# Substitutions in a minibinder against YedF

The target is the bacterial sulfurtransferase-like selenium metabolism protein YedF.

Target sequence: MKQNVFLVVSTDAMGKEEEIGKIVIKNFFETIKATKGIPHTIFFLNAGVKLTTVNKEMISILKEIESMGAEIYSCGTCLEYYNLESKLMVGHRGASTQVVEAFDEFKKVIWV

Starting binder sequence: LHLTYQQLSKRQKRVRFKVARKAHVIVDLQRRQARRQGEQALGEQGKREQIRRAVQAVLQQLSPEERRLINRPITELIERRLLHDFQ

Folding the sequences together gives this model.
Amino acid sequence: MKQNVFLVVSTDAMGKEEEIGKIVIKNFFETIKATKGIPHTIFFLNAGVKLTTVNKEMISILKEIESMGAEIYSCGTCLEYYNLESKLMVGHRGASTQVVEAFDEFKKVIWV
Amino acid sequence: LHLTYQQLSKRQKRVRFKVARKAHVIVDLQRRQARRQGEQALGEQGKREQIRRAVQAVLQQLSPEERRLINRPITELIERRLLHDFQ
């Protein structure tokens, strides 16, 4: 059952320390999958779009989360910036209007 | 006639958000499939028709209560949002 949560993921590594941050973000999504604490929507932007395009391990995890009912989007402008628009392997291209409208539509909008 | 998002009731905003979200997915999937098949990009009128068809398909899935909340001005607002999303 999906939570009333819109999750924005703005990074491919949680926190300022890149090495541990990449471990933490992987574990975070594995925990979401394992606990079935599925956000309604997960929106990737900035460097976070690498997780839906080039990070094969994360793509696999996110596909499972999507199959459990999460809606997954990646910022179109960010995909274009990184030349990754044709490389999207999970979810759909998204637009910033979805994030802004989420402020009014969700109980929680969480930014990581 | 300019109906704005802020003039909508809370229930209208929720249904509009649902319809826009579902129609966005339909259009995105159609555009990605067309690219994989090497089809030409749609012109401006083709984009408008694609979006209109996607919105109509989602409207048919709504409950009677949800359908009563959506009128032509709100449908036009949804279509404008989607045109912006797929520029």

All structures and binding effects described here are computed predictions, not measurements.

## Asp28Gln

Asp28, on the binder's first helix, rests against the target's His92 and hydrogen-bonds to it. Assessed against the target, the Asp28Gln variant shows a predicted loss in affinity, so the starting design remains the current lead. No reliable bound structure emerges. Glutamine is longer than aspartate and uncharged, and either difference could upset the pairing with histidine.

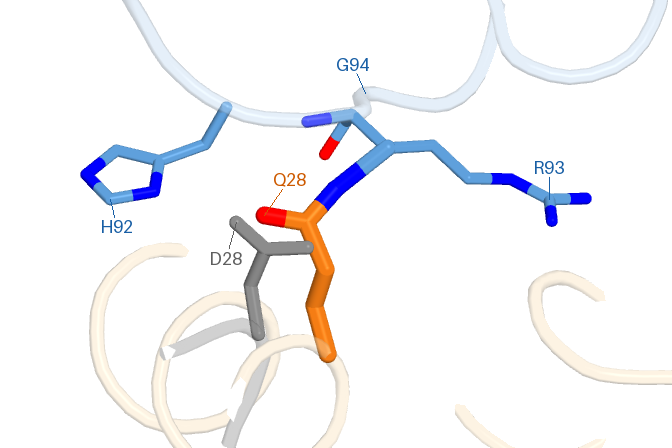
Asp28Gln, with the old side chain in gray, the new one in orange and the target's His92, Arg93 and Gly94 in blue. In every panel, a dashed line is a polar contact in that particular model; some don't hold up in repeat predictions, and the text doesn't count them.

## Phe17Arg, Val25Arg and Arg36Gln

The binder's Phe17 lies against the target's Glu101, Glu105 and Phe106, and its Val25 against the target's Tyr73 and His92. Its Arg36 has no steady partner. When Phe17Arg, Val25Arg and Arg36Gln are introduced, the complex is predicted to be weaker, and the set is dropped. The binder cannot be placed with confidence. Putting charges at two nonpolar contact positions is a plausible cause, although the individual effects cannot be separated.

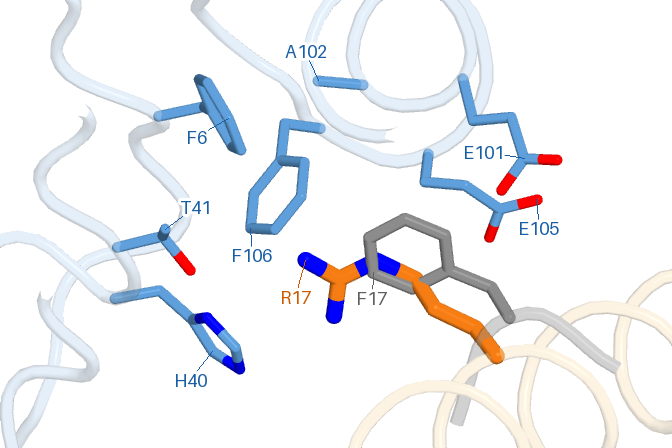
Phe17Arg, with target residues including Phe6, Glu101, Glu105 and Phe106.

## Lys13Phe, Arg14Tyr and Leu29Asp

On the binder's first helix, Lys13 forms a salt bridge with the target's Asp104, Arg14 grazes the target's Glu105, and Leu29 leans on the target's His92. The modelled interaction of the variant with Lys13Phe, Arg14Tyr and Leu29Asp loses strength against the current lead, which stands. The new geometry is uncertain. Removing positive charges beside an acidic helix could hurt, as could putting a carboxylate in place of a nonpolar contact.

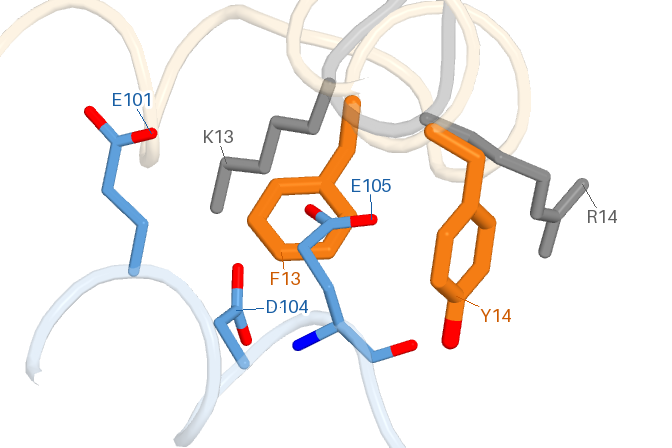
Lys13Phe and Arg14Tyr overlaid on the earlier design's pose, beside the target's Glu101, Asp104 and Glu105.

## Arg14His, Arg21Tyr and Val25Thr

Binder Arg21 makes a salt bridge with the target's Glu71, while binder Arg14 and Val25 have the contacts already described. With Arg14His, Arg21Tyr and Val25Thr, this binder is expected to hold the target more loosely, and none is kept. There is no dependable model of the new contacts. Threonine's hydroxyl may suit the target's Tyr73 and His92 less well than valine's methyl, but either companion substitution could be responsible.

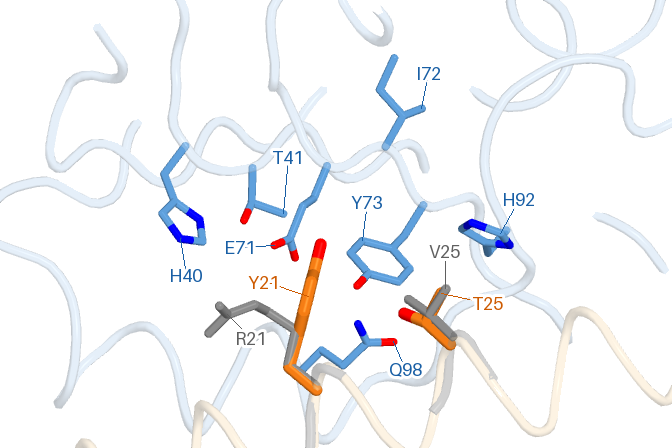
Arg21Tyr and Val25Thr overlaid on the earlier design's pose, with target residues including Glu71, Tyr73, His92 and Gln98.

## Leu29Val

Binder Leu29 sits against the target's His92. If the binder takes on Leu29Val, its predicted engagement with the target is about the same, and the current lead keeps leucine. The shorter valine only just reaches the histidine, which suggests that close packing from this position adds little.

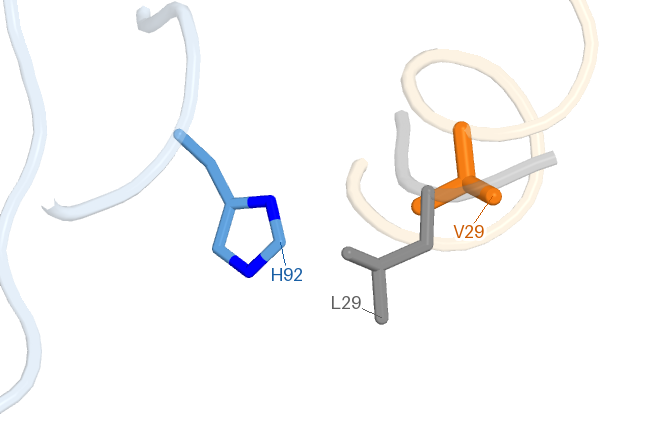
Leu29Val beside the target's His92.

## His24Leu

His24, in the binder's first helix, hydrogen-bonds to the backbone of the target's Arg93. With the current lead as the baseline, His24Leu raises predicted affinity, and this variant becomes the current lead.

Leucine gives up the hydrogen bond and nestles against the target's Tyr73, Gly94 and Gln98. The target's Arg93 also gains contacts: binder Asp28 and Phe86 settle against it, and binder Asp85 makes a backbone hydrogen bond with it. A nonpolar side chain probably fits this patch better and lets the binder's first and fourth helices seat more closely.

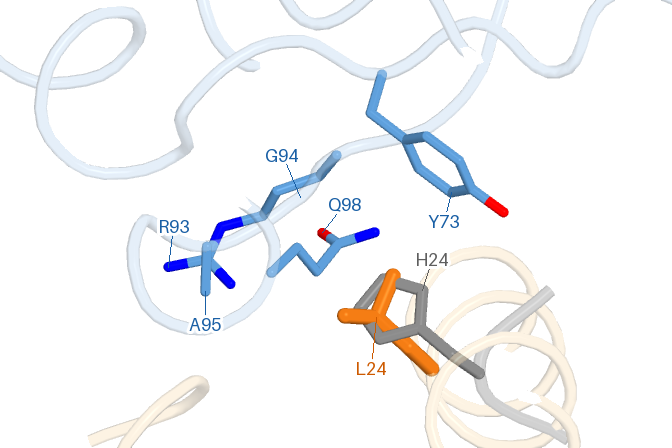
His24Leu among the target's Tyr73, Arg93, Gly94, Ala95 and Gln98.

## Tyr5Arg

In the current lead, the loop residue Tyr5 only brushes the target's Glu101 and Asp104. Assessed against the target, the Tyr5Arg variant shows a computed loss in affinity and is set aside. The arginine finds no lasting partner, and binder Arg81 loses its hydrogen bond to the target's Thr97. Placing a positive charge near acidic residues apparently does not ensure a salt bridge.

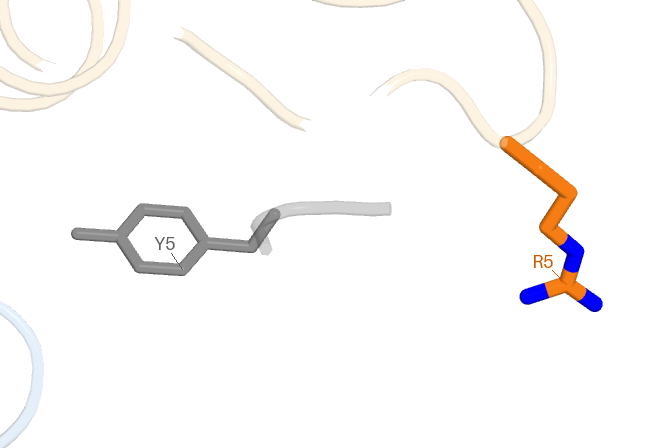
Tyr5Arg, with the old binder overlaid on the new pose and no target residue close enough to be drawn.

## Asp28Glu

Binder Asp28 now touches the target's His92 and Arg93, hydrogen-bonding to the former and to the backbone of the latter. When Asp28Glu is introduced, the modelled complex is weaker, so aspartate stays. The variant has no trustworthy pose. Glutamate keeps the charge but, like glutamine, adds a methylene group, so the two results suggest that these hydrogen bonds need a short side chain.

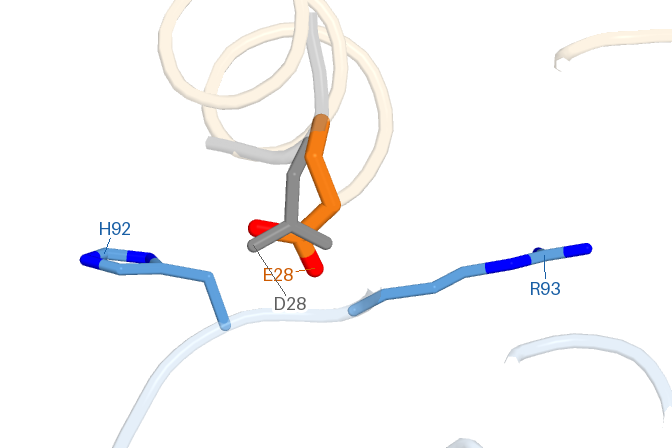
Asp28Glu beside the target's His92 and Arg93.

## Arg16Asn, Val25Lys and Asp28Gln

Binder Arg16 forms a salt bridge with the target's Glu101, while binder Val25 and Asp28 both meet the target's His92. The predicted interaction of the variant with Arg16Asn, Val25Lys and Asp28Gln loses a great deal of strength against the current lead, and the set is discarded. Its contacts cannot be assigned reliably. Asp28Gln is unfavorable alone in the starting design, and a lost salt bridge and a charge at a packing position may compound that cost.

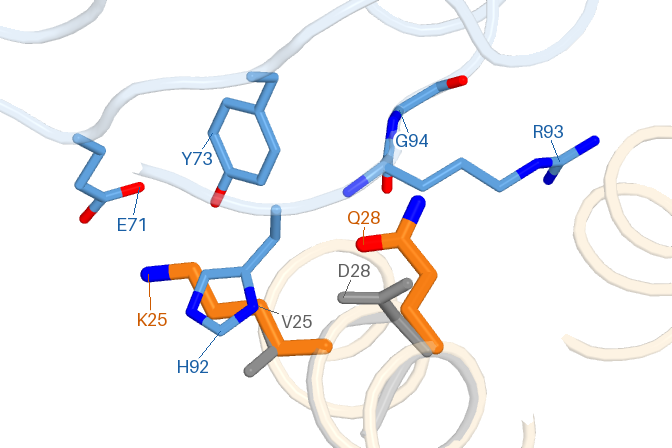
Asp28Gln and Val25Lys overlaid on the earlier design's pose, with target residues including Tyr73, His92 and Arg93.

## Phe86Trp

Phe86, on the binder's fourth helix, lies against the target's Arg93. With Phe86Trp, this binder is predicted to bind about as well as the current lead, which is retained. Tryptophan makes only glancing contact with that arginine, and binder Asp85 loses its backbone hydrogen bond to it. Meanwhile, binder Val25 gains contact with the target's Tyr73, so the changes may cancel.

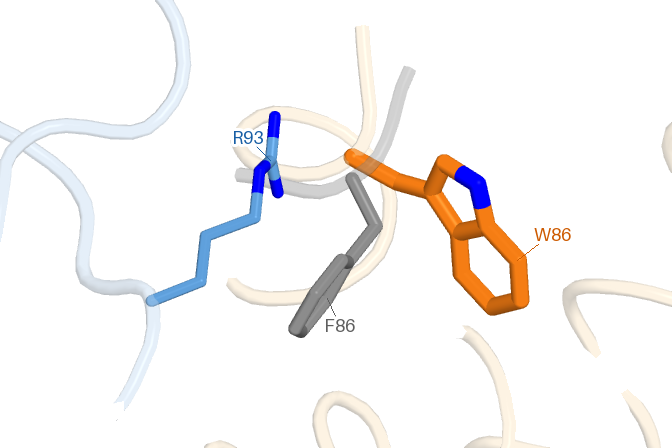
Phe86Trp beside the target's Arg93.

## Tyr5Arg, Arg16Tyr and Arg81Lys

Binder Tyr5 skims the target's Glu101 and Asp104. Binder Arg16 and Arg81 both form salt bridges with that glutamate, and Arg81 also touches and hydrogen-bonds to the target's Thr97. If the binder takes on Tyr5Arg, Arg16Tyr and Arg81Lys, its engagement is expected to be enhanced, and all three enter the current lead.

This time Arg5 forms a salt bridge with the target's Asp104. Lys81 keeps the hydrogen bond and salt bridge of its predecessor and lies against the target's Glu101, which Tyr16 touches lightly. Elsewhere, binder Arg21 gains a salt bridge to the target's Glu105, while binder Phe17, Arg21 and Leu24 each lose some packing.

Since Tyr5Arg alone is unfavorable, its effect seems to depend on its companions. Less positive charge around the target's Glu101 may let the loop approach, but no single substitution can be credited.

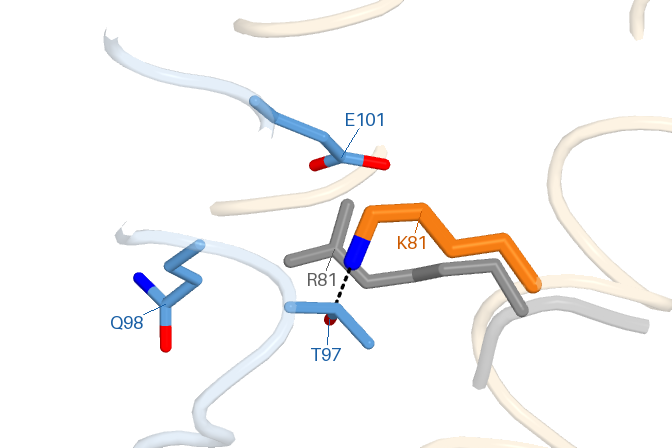
Arg81Lys with the target's Thr97, Gln98 and Glu101.

## Arg32Leu

Arg32, on the binder's first helix, hydrogen-bonds to the backbone of Gly91 in a target loop. Relative to the current lead, Arg32Leu sharply lowers predicted affinity and is rejected. No convincing bound arrangement is found. Leucine's side chain cannot donate a hydrogen bond, so the substitution probably removes an anchor at this end of the interface.

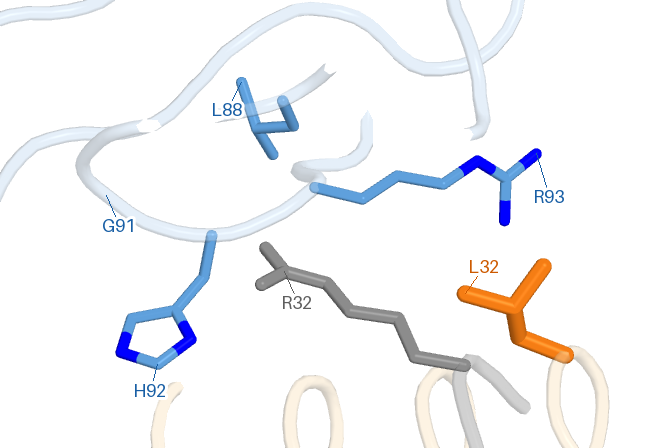
Arg32Leu with the target's Leu88, Gly91, His92 and Arg93.

## Phe86Val

Binder Phe86 still rests on the target's Arg93. Assessed against the target, the Phe86Val variant shows essentially no change in computed affinity, and phenylalanine stays. Valine makes no persistent contact, and binder Leu24 loses its contacts with the target's Tyr73 and Gly94. The contacts do not explain why these losses cost so little, but both replacements at position 86 suggest that it is peripheral.

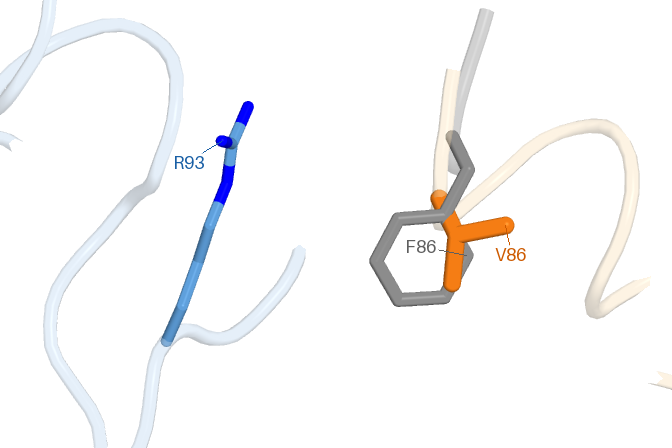
Phe86Val with the target's Arg93.

## Phe17Tyr

In the current lead, Phe17 lies across the target's Glu101 and Glu105. When Phe17Tyr is introduced, the predicted strength of the complex is about the same, and the substitution is not carried forward. Tyrosine keeps both contacts and adds packing and a hydrogen bond with the target's Asp104. That bond may merely repay the cost of taking the polar groups away from water.

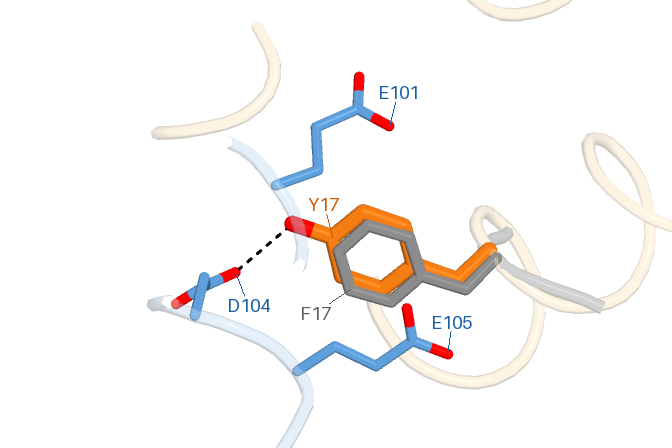
Phe17Tyr beside the target's Glu101, Asp104 and Glu105.

## Arg21Asn

Binder Arg21 now forms salt bridges with the target's Glu71 and Glu105. The modelled interaction of the Arg21Asn variant gains greatly in strength over the current lead, which it replaces.

Asparagine trades both salt bridges for a hydrogen bond to the target's Gln98. Binder Arg5 picks up a salt bridge to the target's Glu105 and a hydrogen bond to the backbone of the target's Glu101. Binder Tyr16 settles against Glu101 too, although binder Lys13 and Lys81 lose some packing. A short, neutral side chain may be cheaper to hold in place than arginine, and may free the target's Glu105 for the binder's loop.

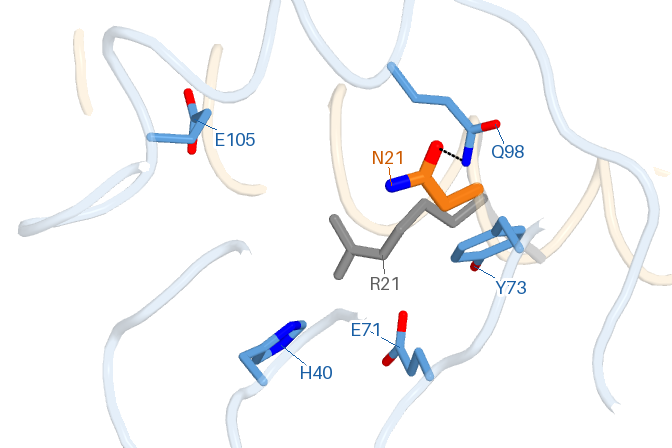
Arg21Asn with the target's His40, Glu71, Tyr73, Gln98 and Glu105.

## Arg5Leu, Lys13Leu and Leu29Phe

Binder Arg5 engages the target's Glu101, Asp104 and Glu105, binder Lys13 pairs with the same aspartate, and binder Leu29 touches the target's His92. With Arg5Leu, Lys13Leu and Leu29Phe, this binder is predicted to bind far more loosely, and the current lead stands. The pose is unresolved. Losing the salt bridges to the acidic helix is a likely cause, though the bulkier phenylalanine may contribute.

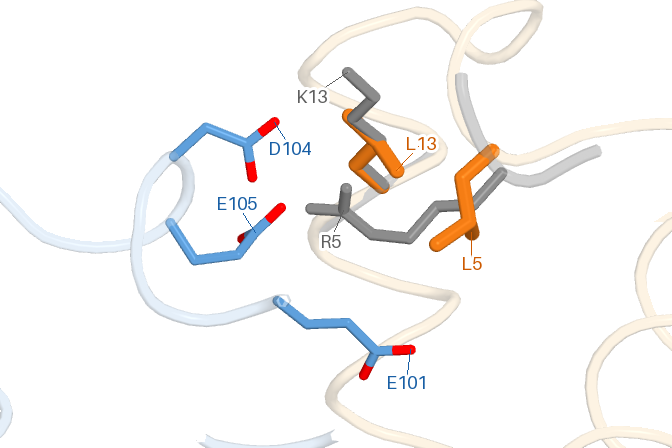
Arg5Leu and Lys13Leu overlaid on the earlier design's pose, beside the target's Glu101, Asp104 and Glu105.

## Val25Trp

Binder Val25 fits against the target's Tyr73 and His92. If the binder takes on Val25Trp, its engagement is expected to be impaired, so valine stays.

Tryptophan keeps both partners, reaches the target's Glu71 and hydrogen-bonds to the target's Tyr73. Binder Arg14 also gains a salt bridge to the target's Glu105. However, binder Leu24 loses a contact with the target's Gln98 that the current lead has regained. The contacts alone do not explain the outcome, but the large ring may disturb how the helix sits.

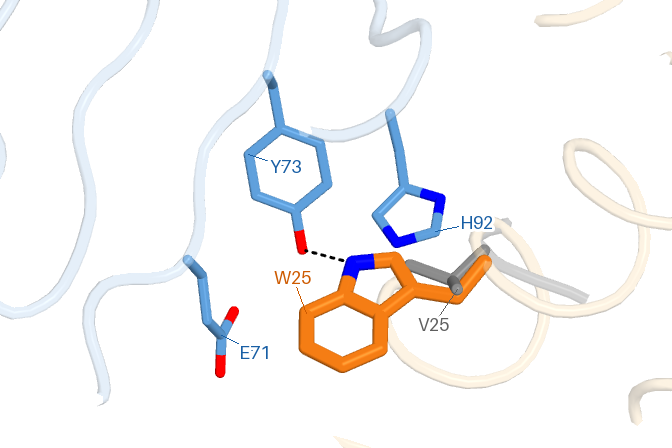
Val25Trp with the target's Glu71, Tyr73 and His92.

## The resulting design

The best design overall carries Tyr5Arg, Arg16Tyr, Arg21Asn, His24Leu and Arg81Lys. It is predicted to bind far better than the starting design, and its interface is modelled with confidence.

Final binder sequence: LHLTRQQLSKRQKRVYFKVANKALVIVDLQRRQARRQGEQALGEQGKREQIRRAVQAVLQQLSPEERRLINRPITELIERKLLHDFQ

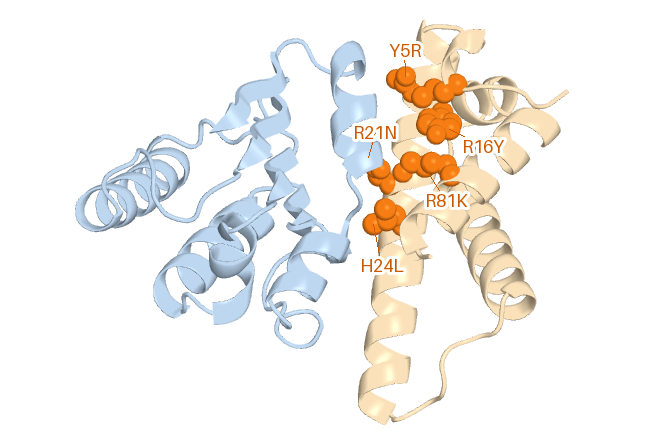
The whole final complex, with the target in pale blue, the binder in pale orange and the side chains that differ from the start as orange spheres.

## What YedF wants from a binder

Along the target's acidic helix, which carries Glu101, Asp104 and Glu105, the predictions favor positive side chains at binder positions 5, 13 and 81, with aromatic rings at 16 and 17. Much of this evidence comes from combined substitutions, and Arg5 is favored only in the company of Tyr16 and Lys81.

Around the target's Tyr73 and Gln98, they favor modest, uncharged binder side chains: asparagine at 21 for a hydrogen bond, and leucine at 24 and valine at 25 for packing. Along the target's Gly91 to Arg93, they favor hydrogen bonds from a short aspartate at binder position 28 and a long arginine at 32. Binder Asp85 contacts the target's Arg93, Ala95 and Thr97, though its importance is untested. Binder position 86 tolerates both tryptophan and valine, 29 accepts valine, and 17 accepts tyrosine.

The predictions argue against lengthening the binder's Asp28, making position 32 nonpolar or putting a large ring at 25. Less directly, they disfavor polar or charged residues at 25 and the removal of positive charge from 5 and 13. Extra contacts alone do not ensure higher predicted affinity, and the favored side chains tend to be those that also let other binder residues engage the target.